Substitutions in an antibody Fv designed against a nematode PDZ domain

The target was a PDZ domain-containing protein from the nematode family Panagrolaimidae, and the sequence used may represent a single domain of it. The binding site comprised a strand, a helix and neighboring loops.

Target sequence: MPLVTLAVSLVGGPPWGFRVAQQHGEPPIVSQVLPEGRAYNEGIRAGDFIEAVNGEDCAFASEVHDKMRNAKGVLRLRLKR

Starting Fv: VH: QVQLVQSGAEVKKPGSSVKVSCKASGGTFGDSRISWVRQAPGQGLEWMGWIDEYYFVENYAQKFQGRVIITADESSNTAYMELNSLKSEDTAVYYCAKEEEEEGKKKKGGYTRYISIWGQGTMVTVSS VL: DIVLTQTPLSLPVSLGDQASISCRSSQSLLKKKGDTALHWYLQKPGQSPKLLIYKVSTRFSGVPDRFSGSGSGTDFTLKISRVEAEDLGVYFCSQQTKPSPATFGAGTKLELK

Here is the predicted structure of the unmutated complex.
Amino acid sequence: MPLVTLAVSLVGGPPWGFRVAQQHGEPPIVSQVLPEGRAYNEGIRAGDFIEAVNGEDCAFASEVHDKMRNAKGVLRLRLKR
Amino acid sequence: QVQLVQSGAEVKKPGSSVKVSCKASGGTFGDSRISWVRQAPGQGLEWMGWIDEYYFVENYAQKFQGRVIITADESSNTAYMELNSLKSEDTAVYYCAKEEEEEGKKKKGGYTRYISIWGQGTMVTVSS
Amino acid sequence: DIVLTQTPLSLPVSLGDQASISCRSSQSLLKKKGDTALHWYLQKPGQSPKLLIYKVSTRFSGVPDRFSGSGSGTDFTLKISRVEAEDLGVYFCSQQTKPSPATFGAGTKLELK
Repeated sequence: MPLVTLAVSLVGGPPWGFRVAQQHGEPPIVSQVLPEGRAYNEGIRAGDFIEAVNGEDCAFASEVHDKMRNAKGVLRLRLKR
Repeated sequence: QVQLVQSGAEVKKPGSSVKVSCKASGGTFGDSRISWVRQAPGQGLEWMGWIDEYYFVENYAQKFQGRVIITADESSNTAYMELNSLKSEDTAVYYCAKEEEEEGKKKKGGYTRYISIWGQGTMVTVSS
Repeated sequence: DIVLTQTPLSLPVSLGDQASISCRSSQSLLKKKGDTALHWYLQKPGQSPKLLIYKVSTRFSGVPDRFSGSGSGTDFTLKISRVEAEDLGVYFCSQQTKPSPATFGAGTKLELK
């Protein structure tokens, strides 16, 4: 099945309502989504791959982590499902 | 000053699992990453992975992928490391470590991480 | 992964000696922004490691000024101007250069002759 690209924006700062992990050799992934939290309500789902954060491409969970940490109350994600 | 207090020593059989705890005392983890590092007897230090339970991100060294699970409970200020399918070469002291991050004074906009505080270590012995 | 090579692996000294420990990186640790993430830890016998110097040359709180760090790129040095008994143990360099995984040198044991 073809991958679907999603653009999602979260506002308000941490906790954003989702967890990030990464298997070696794969992109960073949304591993968990808090039920009825901000991430869930904006359409983020477990299994979504994270391609970019706040307009910058990410290949590693450590990069996603840094950008989440540096976000100023808005977290813009490009996801692949 | 925050201290990291780890659970006690364990003796395990090959093929079993161990779960080591690491509790922050005199403060909280805050938005710090907690890393797990091990040291086999007479050997150097080996990074295993880290968790940040403020931003909900975790990462594992390739060597331990699939065998290690790092978790945390923010309400109790406790992090955990579980290592599965134990082998004799897993005999080591396991440390948790709290990381700090600082912005560069002369090169602003860039951040540097370092370990500021180590737990006391937990000896895990795997023997038949 | 970035390999850190420490020399010597064992450094016998007399109290009061100057000591020098080298850490060489398989790749440059220079960054466009932020400080170089090259750090030094001391593990005294029977204890966990403790931070001595971070970002190449910055002493951690409570670390005596007889400890100094220097270097850039691939070559780094820890110096102790006058070794005291409390300085004995194993010294590790470490790097945390993004996005590479953190790694440690094999250690240098500072011990009495």

All structures were predicted, and every effect on binding was judged from how a model scored the interface, not from an experiment. Antibody residues are labelled VH or VL and numbered sequentially along each chain; residues without a chain label belong to the target.

In the starting model, CDR-H2 lay along the target strand, with VH Phe56 and VH Glu58 making backbone hydrogen bonds to Val20. Side chains from CDR-H1, CDR-H2, CDR-H3 and CDR-L3 met the target helix around His65, Asp66 and Arg69. Each mutant was built on the best design so far and compared with it.

VH Tyr55→Ala scored far below the starting design. The CDR-H2 tyrosine had packed against Pro14 in a target loop and His65, Met68 and Arg69 in the helix. With alanine the Fv could not be placed reliably, probably because a methyl group cannot span those two surfaces.

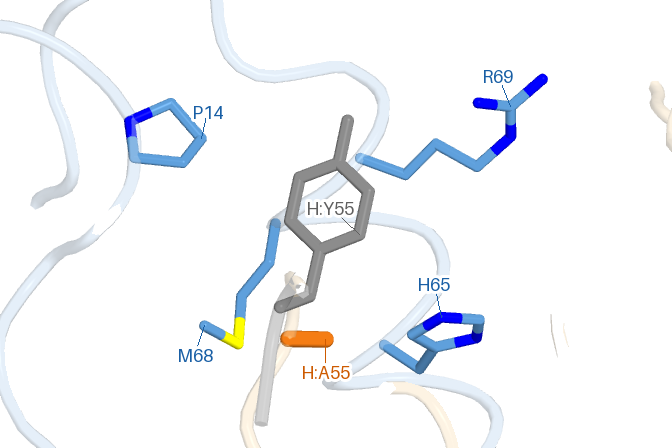
VH Tyr55→Ala laid onto the earlier pose, with the old side chain in gray, the new one in orange, and target Pro14, His65, Met68 and Arg69 in blue. The close-ups each come from a single predicted structure, whose polar contacts are dashed; some don't hold up in repeat predictions, and the text doesn't count them.

VH Arg33→Thr + VH Tyr54→Trp was computed to be strongly unfavorable. VH Arg33 in CDR-H1 had rested against His65, and VH Tyr54 in CDR-H2 against Pro14. The mutant had no well-defined binding mode, and the effect of shortening one side chain could not be separated from that of enlarging the other.

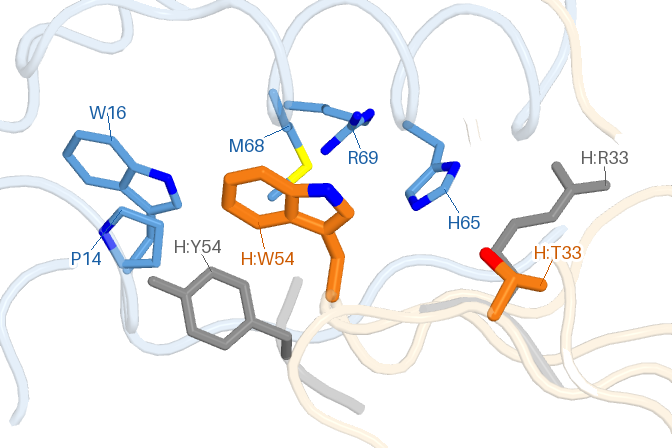
VH Arg33→Thr + VH Tyr54→Trp laid onto the earlier pose, near target Pro14, Trp16, His65, Met68 and Arg69.

With VH Tyr111→Phe + VL Pro99→Tyr, the modelled interface improved greatly, and both substitutions were carried forward. In CDR-H3, VH Tyr111 had only grazed Asn70, whereas the phenylalanine lay against Asp66, Arg69 and Asn70. In CDR-L3, the new tyrosine kept the proline's contact with Phe60 and also reached Glu63. Elsewhere, VH Arg33 gained a hydrogen bond to His65, and VL Lys98 shifted its packing from Asp66 to Glu63. Fuller coverage of the helix plausibly explained the gain, although this mutant alone could not show which substitution was responsible.

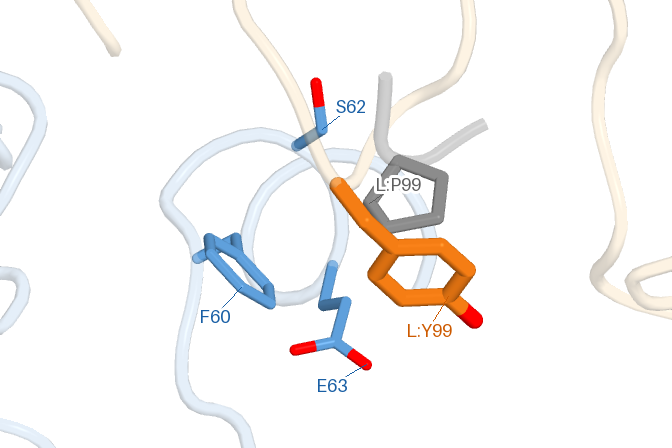
VL Pro99→Tyr with target Phe60, Ser62 and Glu63.

VH Tyr55→Gly was predicted to bind much worse than this new best design. Glycine left no side chain to replace the ring against Pro14, His65, Met68 and Arg69, and the model could not settle on a complex. Added flexibility in CDR-H2 may have compounded the loss of packing.

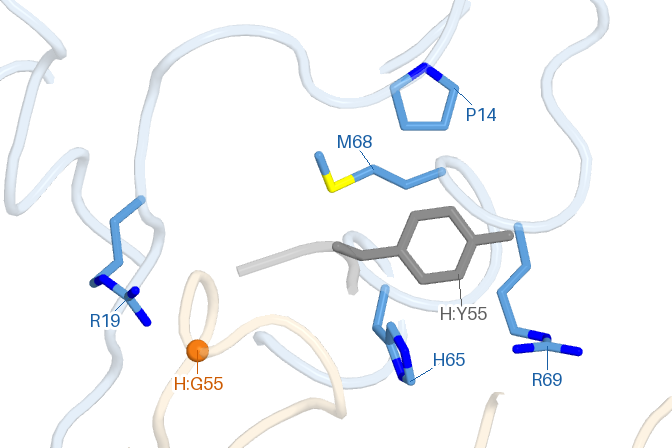
VH Tyr55→Gly laid onto the earlier pose, near target Pro14, Arg19, His65, Met68 and Arg69.

VH Tyr55→Asp also scored far below the best design so far. An aspartate could in principle pair with Arg69, but no dependable pose emerged. A short, charged group is costly to bury and was presumably a poor substitute for a ring beside the nonpolar Pro14 and Met68.

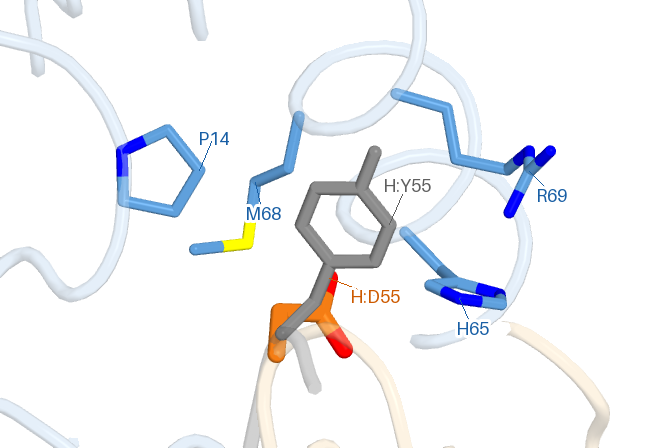
VH Tyr55→Asp laid onto the earlier pose, near target Pro14, His65, Met68 and Arg69.

VH Ile51→Ala was computed to be unfavorable. This CDR-H2 isoleucine had made only marginal contact with Arg19, and alanine made no consistent contact. Farther away, VH Phe111 lost its packing on Asp66, Arg69 and Asn70, and VH Glu101 came close to the similarly charged Asp66, although VH Gln65 gained a hydrogen bond to the backbone of Gln22. The isoleucine may therefore have served mainly to support the binding loops.

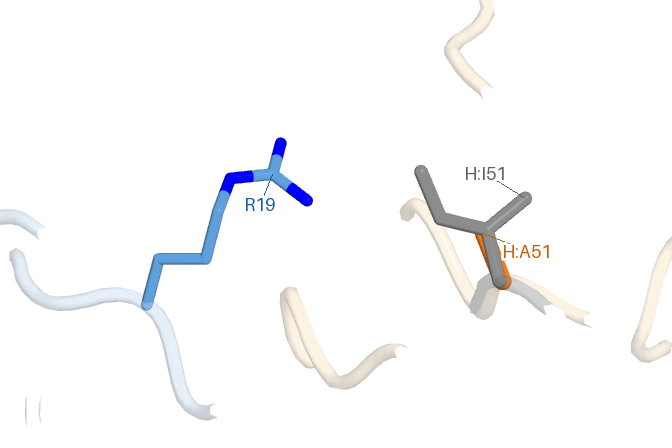
VH Ile51→Ala with target Arg19.

With VH Trp50→Asn + VH Tyr55→Leu, the modelled interface deteriorated sharply. Both CDR-H2 rings had lain against the target helix, and without them the position of the Fv became uncertain. Leucine retained hydrophobic character without a flat aromatic face, but the simultaneous loss of the tryptophan left open whether it would have sufficed.

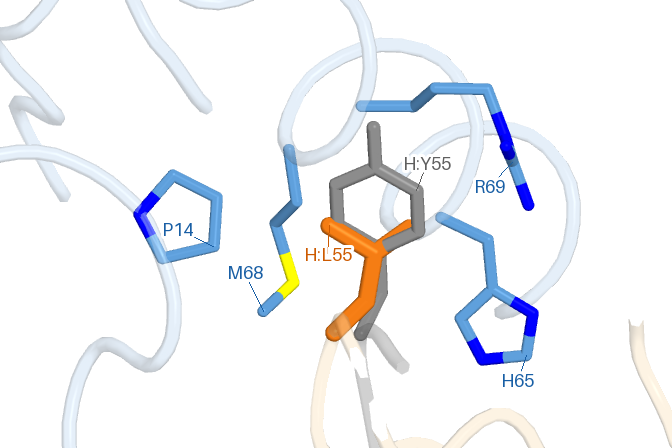
VH Tyr55→Leu with target Pro14, His65, Met68 and Arg69.

VH Glu58→Met was predicted to bind much worse. The CDR-H2 glutamate had paired with the backbone of Val20 and packed against Ala21, while the mutant gave no reliable complex. Methionine can form the same backbone bonds, so the loss of negative charge near Arg19 was a possible cause. The evidence was indirect, since a salt bridge to Arg19 appeared in the starting model but not in this mutant's parent.

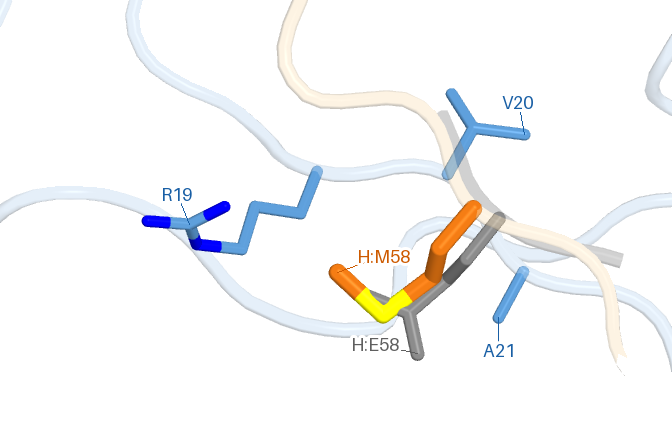
VH Glu58→Met with target Arg19, Val20 and Ala21.

VH Glu58→Asp was likewise computed to be strongly unfavorable, and the Fv again could not be docked with confidence. Charge alone was thus insufficient. Aspartate is shorter by one methylene and less suited to strand conformations, which suggested that the position beside Val20 and Ala21 needed both the reach and the charge of glutamate.

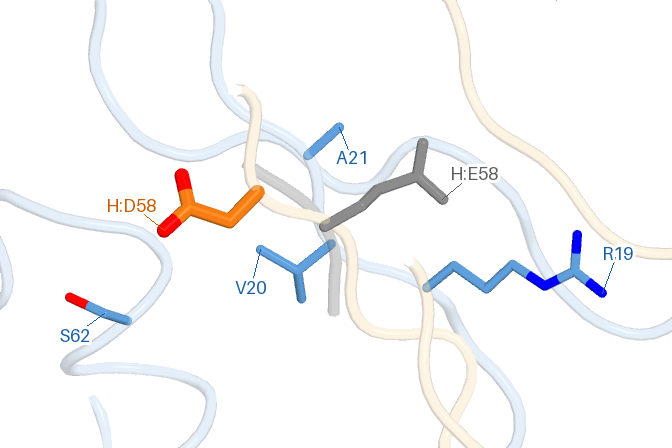
VH Glu58→Asp with target Arg19, Val20, Ala21 and Ser62.

VH Phe111→Tyr scored above the best design so far and was retained. The ring still lay against Asp66, Arg69 and Asn70, and a new hydrogen bond to Asn70, plausibly through the hydroxyl, offered a reason for the gain. Because this restored the original residue, the design now differed from the start only by VL Pro99→Tyr. The earlier improvement could therefore be assigned to that substitution, which apparently also helped CDR-H3 settle onto the helix.

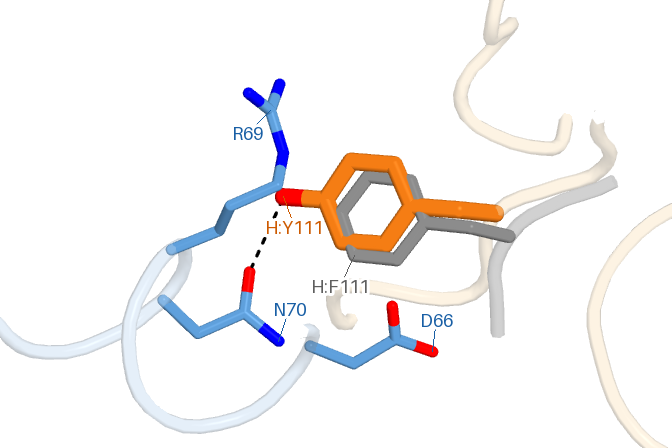
VH Phe111→Tyr with target Asp66, Arg69 and Asn70.

VH Arg33→Glu + VH Glu101→Trp caused the modelled interface to deteriorate severely. VH Arg33 had hydrogen-bonded to Ser62 and His65, and VH Glu101 in CDR-H3 had formed a salt bridge with Arg69. No convincing pose remained. Either the charge reversal near the acidic Asp66 or the replacement of a salt-bridge partner by a bulky indole could have been responsible.

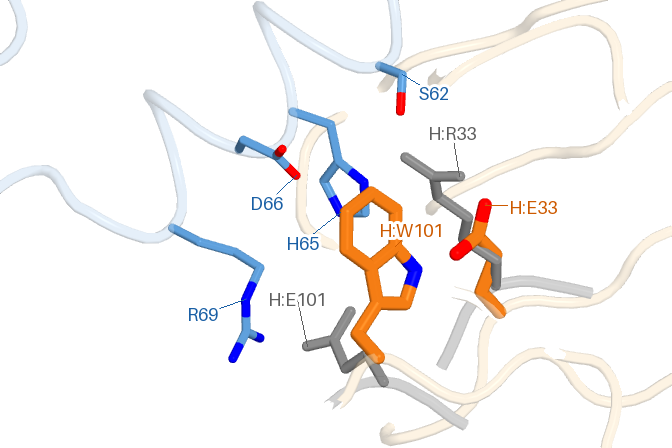
VH Arg33→Glu + VH Glu101→Trp laid onto the earlier pose, near target Ser62, His65, Asp66 and Arg69.

VH Asp52→Asn was predicted to bind better and was carried forward. At this CDR-H2 position, both residues packed against His65 and hydrogen-bonded to it, so the contacts did not explain the difference. One possibility was that a neutral amide kept the interaction at a lower cost of shedding water than a carboxylate.

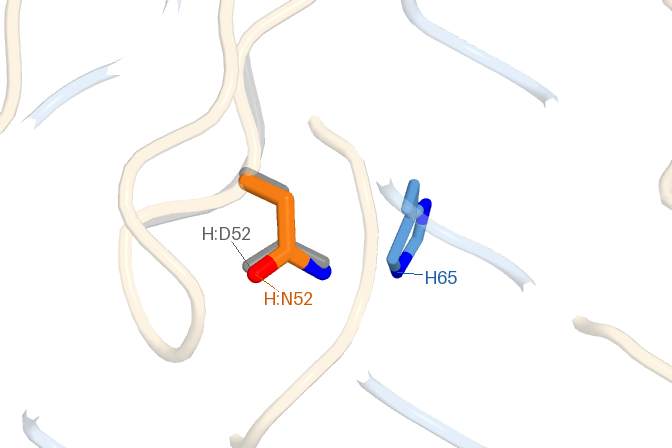
VH Asp52→Asn with target His65.

VH Tyr55→Arg + VH Gly109→Leu scored far below the updated design. The arginine still touched His65 and Arg69, but it lost Pro14 and Met68 and brought a positive charge close to that of Arg69. In CDR-H3, the glycine's backbone hydrogen bond to Asn70 disappeared, and leucine found no lasting contact. VH Arg33 also lost its hydrogen bond to His65, and VH Trp50 its packing on Ala61. Both substitutions thus had plausible costs, and neither could be singled out.

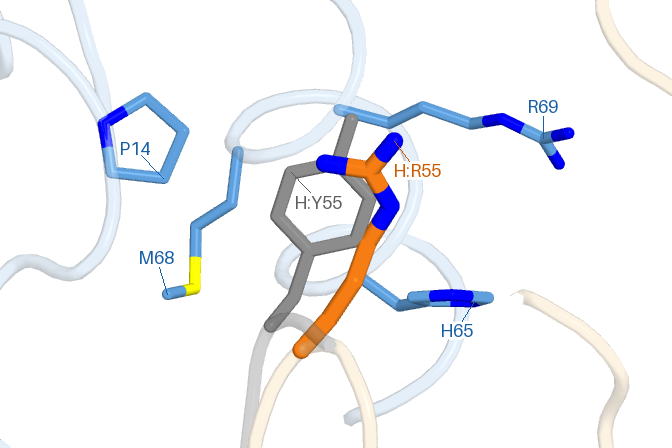
VH Tyr55→Arg with target Pro14, His65, Met68 and Arg69.

For VH Arg113→Ser, the computed effect was strongly unfavorable. The CDR-H3 arginine had formed a salt bridge with Asp66, whereas the short, neutral serine did not engage the target consistently. The salt bridge from VH Asp31 to Arg69, the hydrogen bond from VH Arg33 to Ser62 and the packing of VH Trp50 on Ala61 were also lost, suggesting that this charge pair helped hold several loops against the helix.

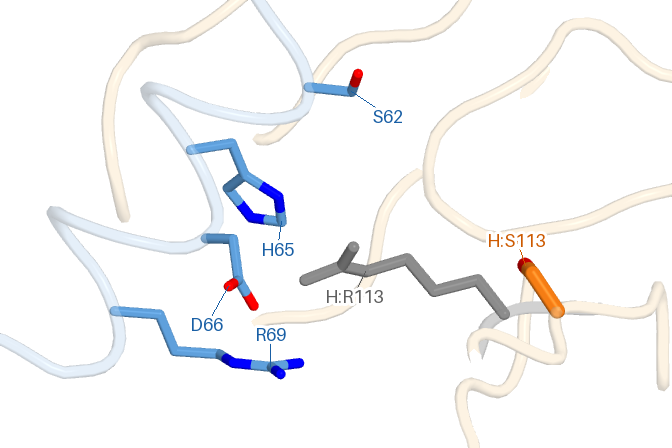
VH Arg113→Ser with target Ser62, His65, Asp66 and Arg69.

VH Tyr55→Phe + VL Lys98→Gln scored about level with the best design so far and was not adopted. Phenylalanine preserved the contacts with Pro14, His65, Met68 and Arg69, and the CDR-L3 glutamine lay against Glu63 as the lysine had. VH Asp31 gained a backbone hydrogen bond to Arg69. Unless opposing effects cancelled, neither the tyrosine hydroxyl nor the lysine charge contributed much.

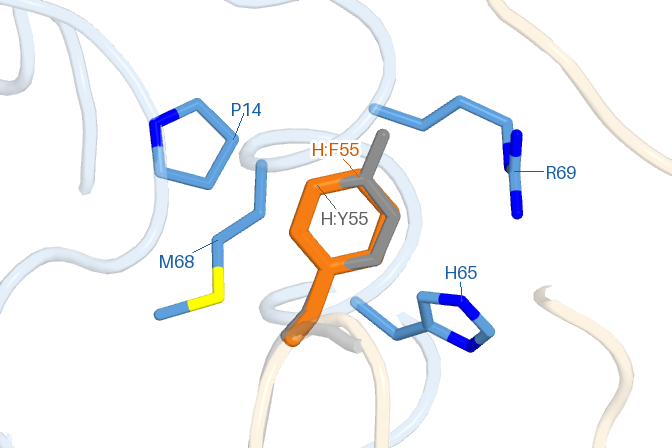
VH Tyr55→Phe with target Pro14, His65, Met68 and Arg69.

VH Tyr54→Glu + VH Phe56→Tyr left predicted binding essentially unchanged and was also set aside. The glutamate gave up the contact with Pro14, while the new tyrosine kept the packing on Arg19 and the backbone pairing with Val20. VH Arg33 gained a salt bridge with Asp66. Both CDR-H2 positions appeared to tolerate these changes, although a loss and a gain may have offset each other.

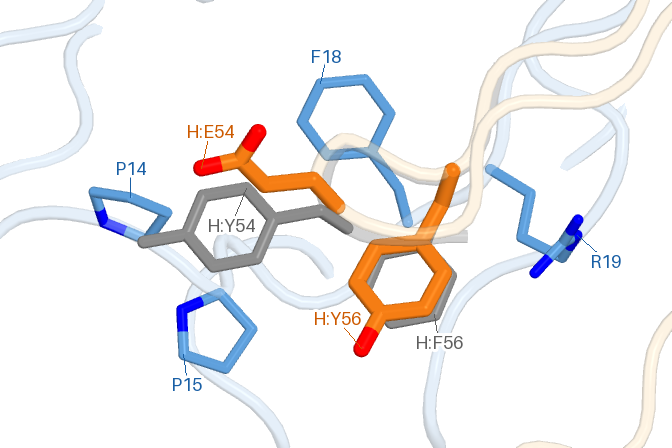
VH Tyr54→Glu + VH Phe56→Tyr with target Pro14, Pro15, Phe18 and Arg19.

With VH Tyr111→Asn, the modelled interface deteriorated greatly. The tyrosine had covered Asp66, Arg69 and Asn70 and hydrogen-bonded to the last of these, whereas asparagine merely brushed Arg69. VH Gly109 lost its bond to Asn70, and VH Glu101 approached the negative charge of Asp66. New hydrogen bonds from VH Arg113 to Ser62 and His65 did not compensate. Taken with the phenylalanine variant, this suggested that the ring supplied most of the benefit and the hydroxyl added to it.

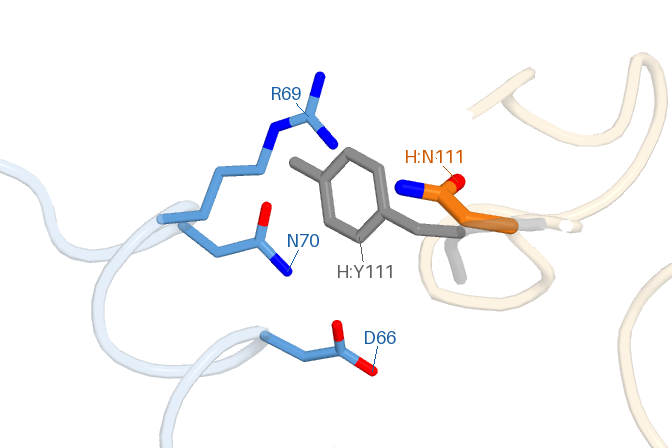
VH Tyr111→Asn with target Asp66, Arg69 and Asn70.

VL Tyr99→Leu was computed to be roughly neutral, and the tyrosine was kept. Leucine only skimmed Phe60, where tyrosine had packed against both Phe60 and Glu63, so the contacts did not account for the result. The earlier gain at this position may have owed more to removing proline's constraint on the CDR-L3 backbone than to adding a ring.

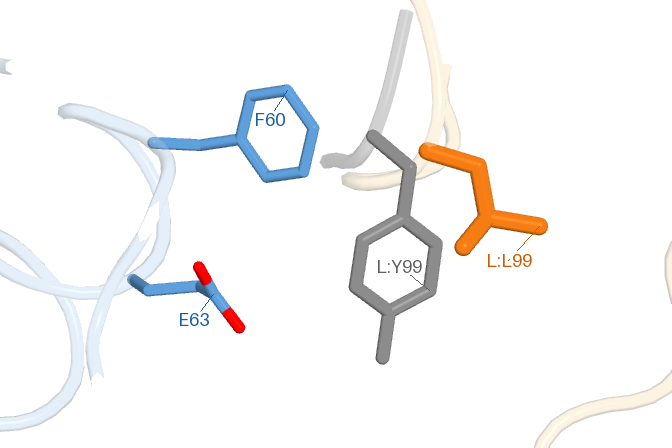
VL Tyr99→Leu with target Phe60 and Glu63.

The best design overall carried VH Asp52→Asn + VL Pro99→Tyr. It scored far above the starting design, and its interface was predicted with confidence.

Final Fv: VH: QVQLVQSGAEVKKPGSSVKVSCKASGGTFGDSRISWVRQAPGQGLEWMGWINEYYFVENYAQKFQGRVIITADESSNTAYMELNSLKSEDTAVYYCAKEEEEEGKKKKGGYTRYISIWGQGTMVTVSS VL: DIVLTQTPLSLPVSLGDQASISCRSSQSLLKKKGDTALHWYLQKPGQSPKLLIYKVSTRFSGVPDRFSGSGSGTDFTLKISRVEAEDLGVYFCSQQTKYSPATFGAGTKLELK

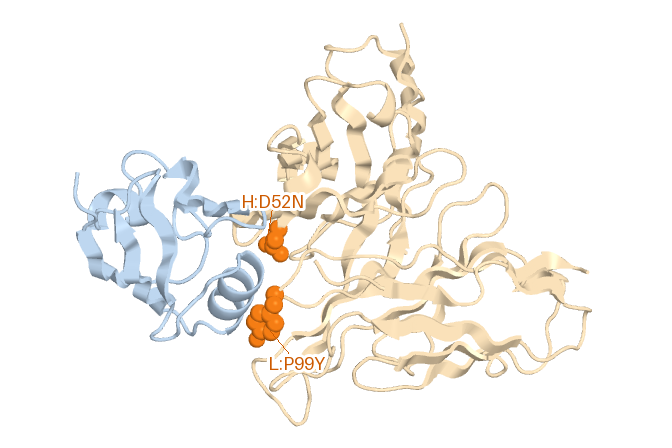
The whole final complex, with the target in pale blue, the Fv in pale orange, and the side chains of VH Asn52 and VL Tyr99 as orange spheres.

Overall, the predictions favored a binder that paired the backbone of CDR-H2 with the target strand at Val20 while covering the helix with aromatic rings and complementary charges. The main positions were VH 55, with tyrosine or probably phenylalanine against Pro14, His65, Met68 and Arg69; VH 58, with glutamate beside Arg19 and Ala21; VH 111, with a ring, preferably tyrosine, over Asp66, Arg69 and Asn70; and VH 113, with arginine opposite Asp66. They also favored asparagine over aspartate at VH 52, isoleucine over alanine at VH 51, and tyrosine or leucine in place of proline at VL 99. VH 54, VH 56 and VL 98 appeared more permissive, though each was changed only as part of a pair.

The predictions disfavored small or charged residues at VH 55, a shorter or uncharged replacement at VH 58, and short polar residues at VH 111 or VH 113. VH Arg33, VH Trp50, VH Glu101 and VH Gly109 were replaced only in double mutants that scored far below their parents, so keeping them was the cautious choice, although their individual contributions remained unresolved.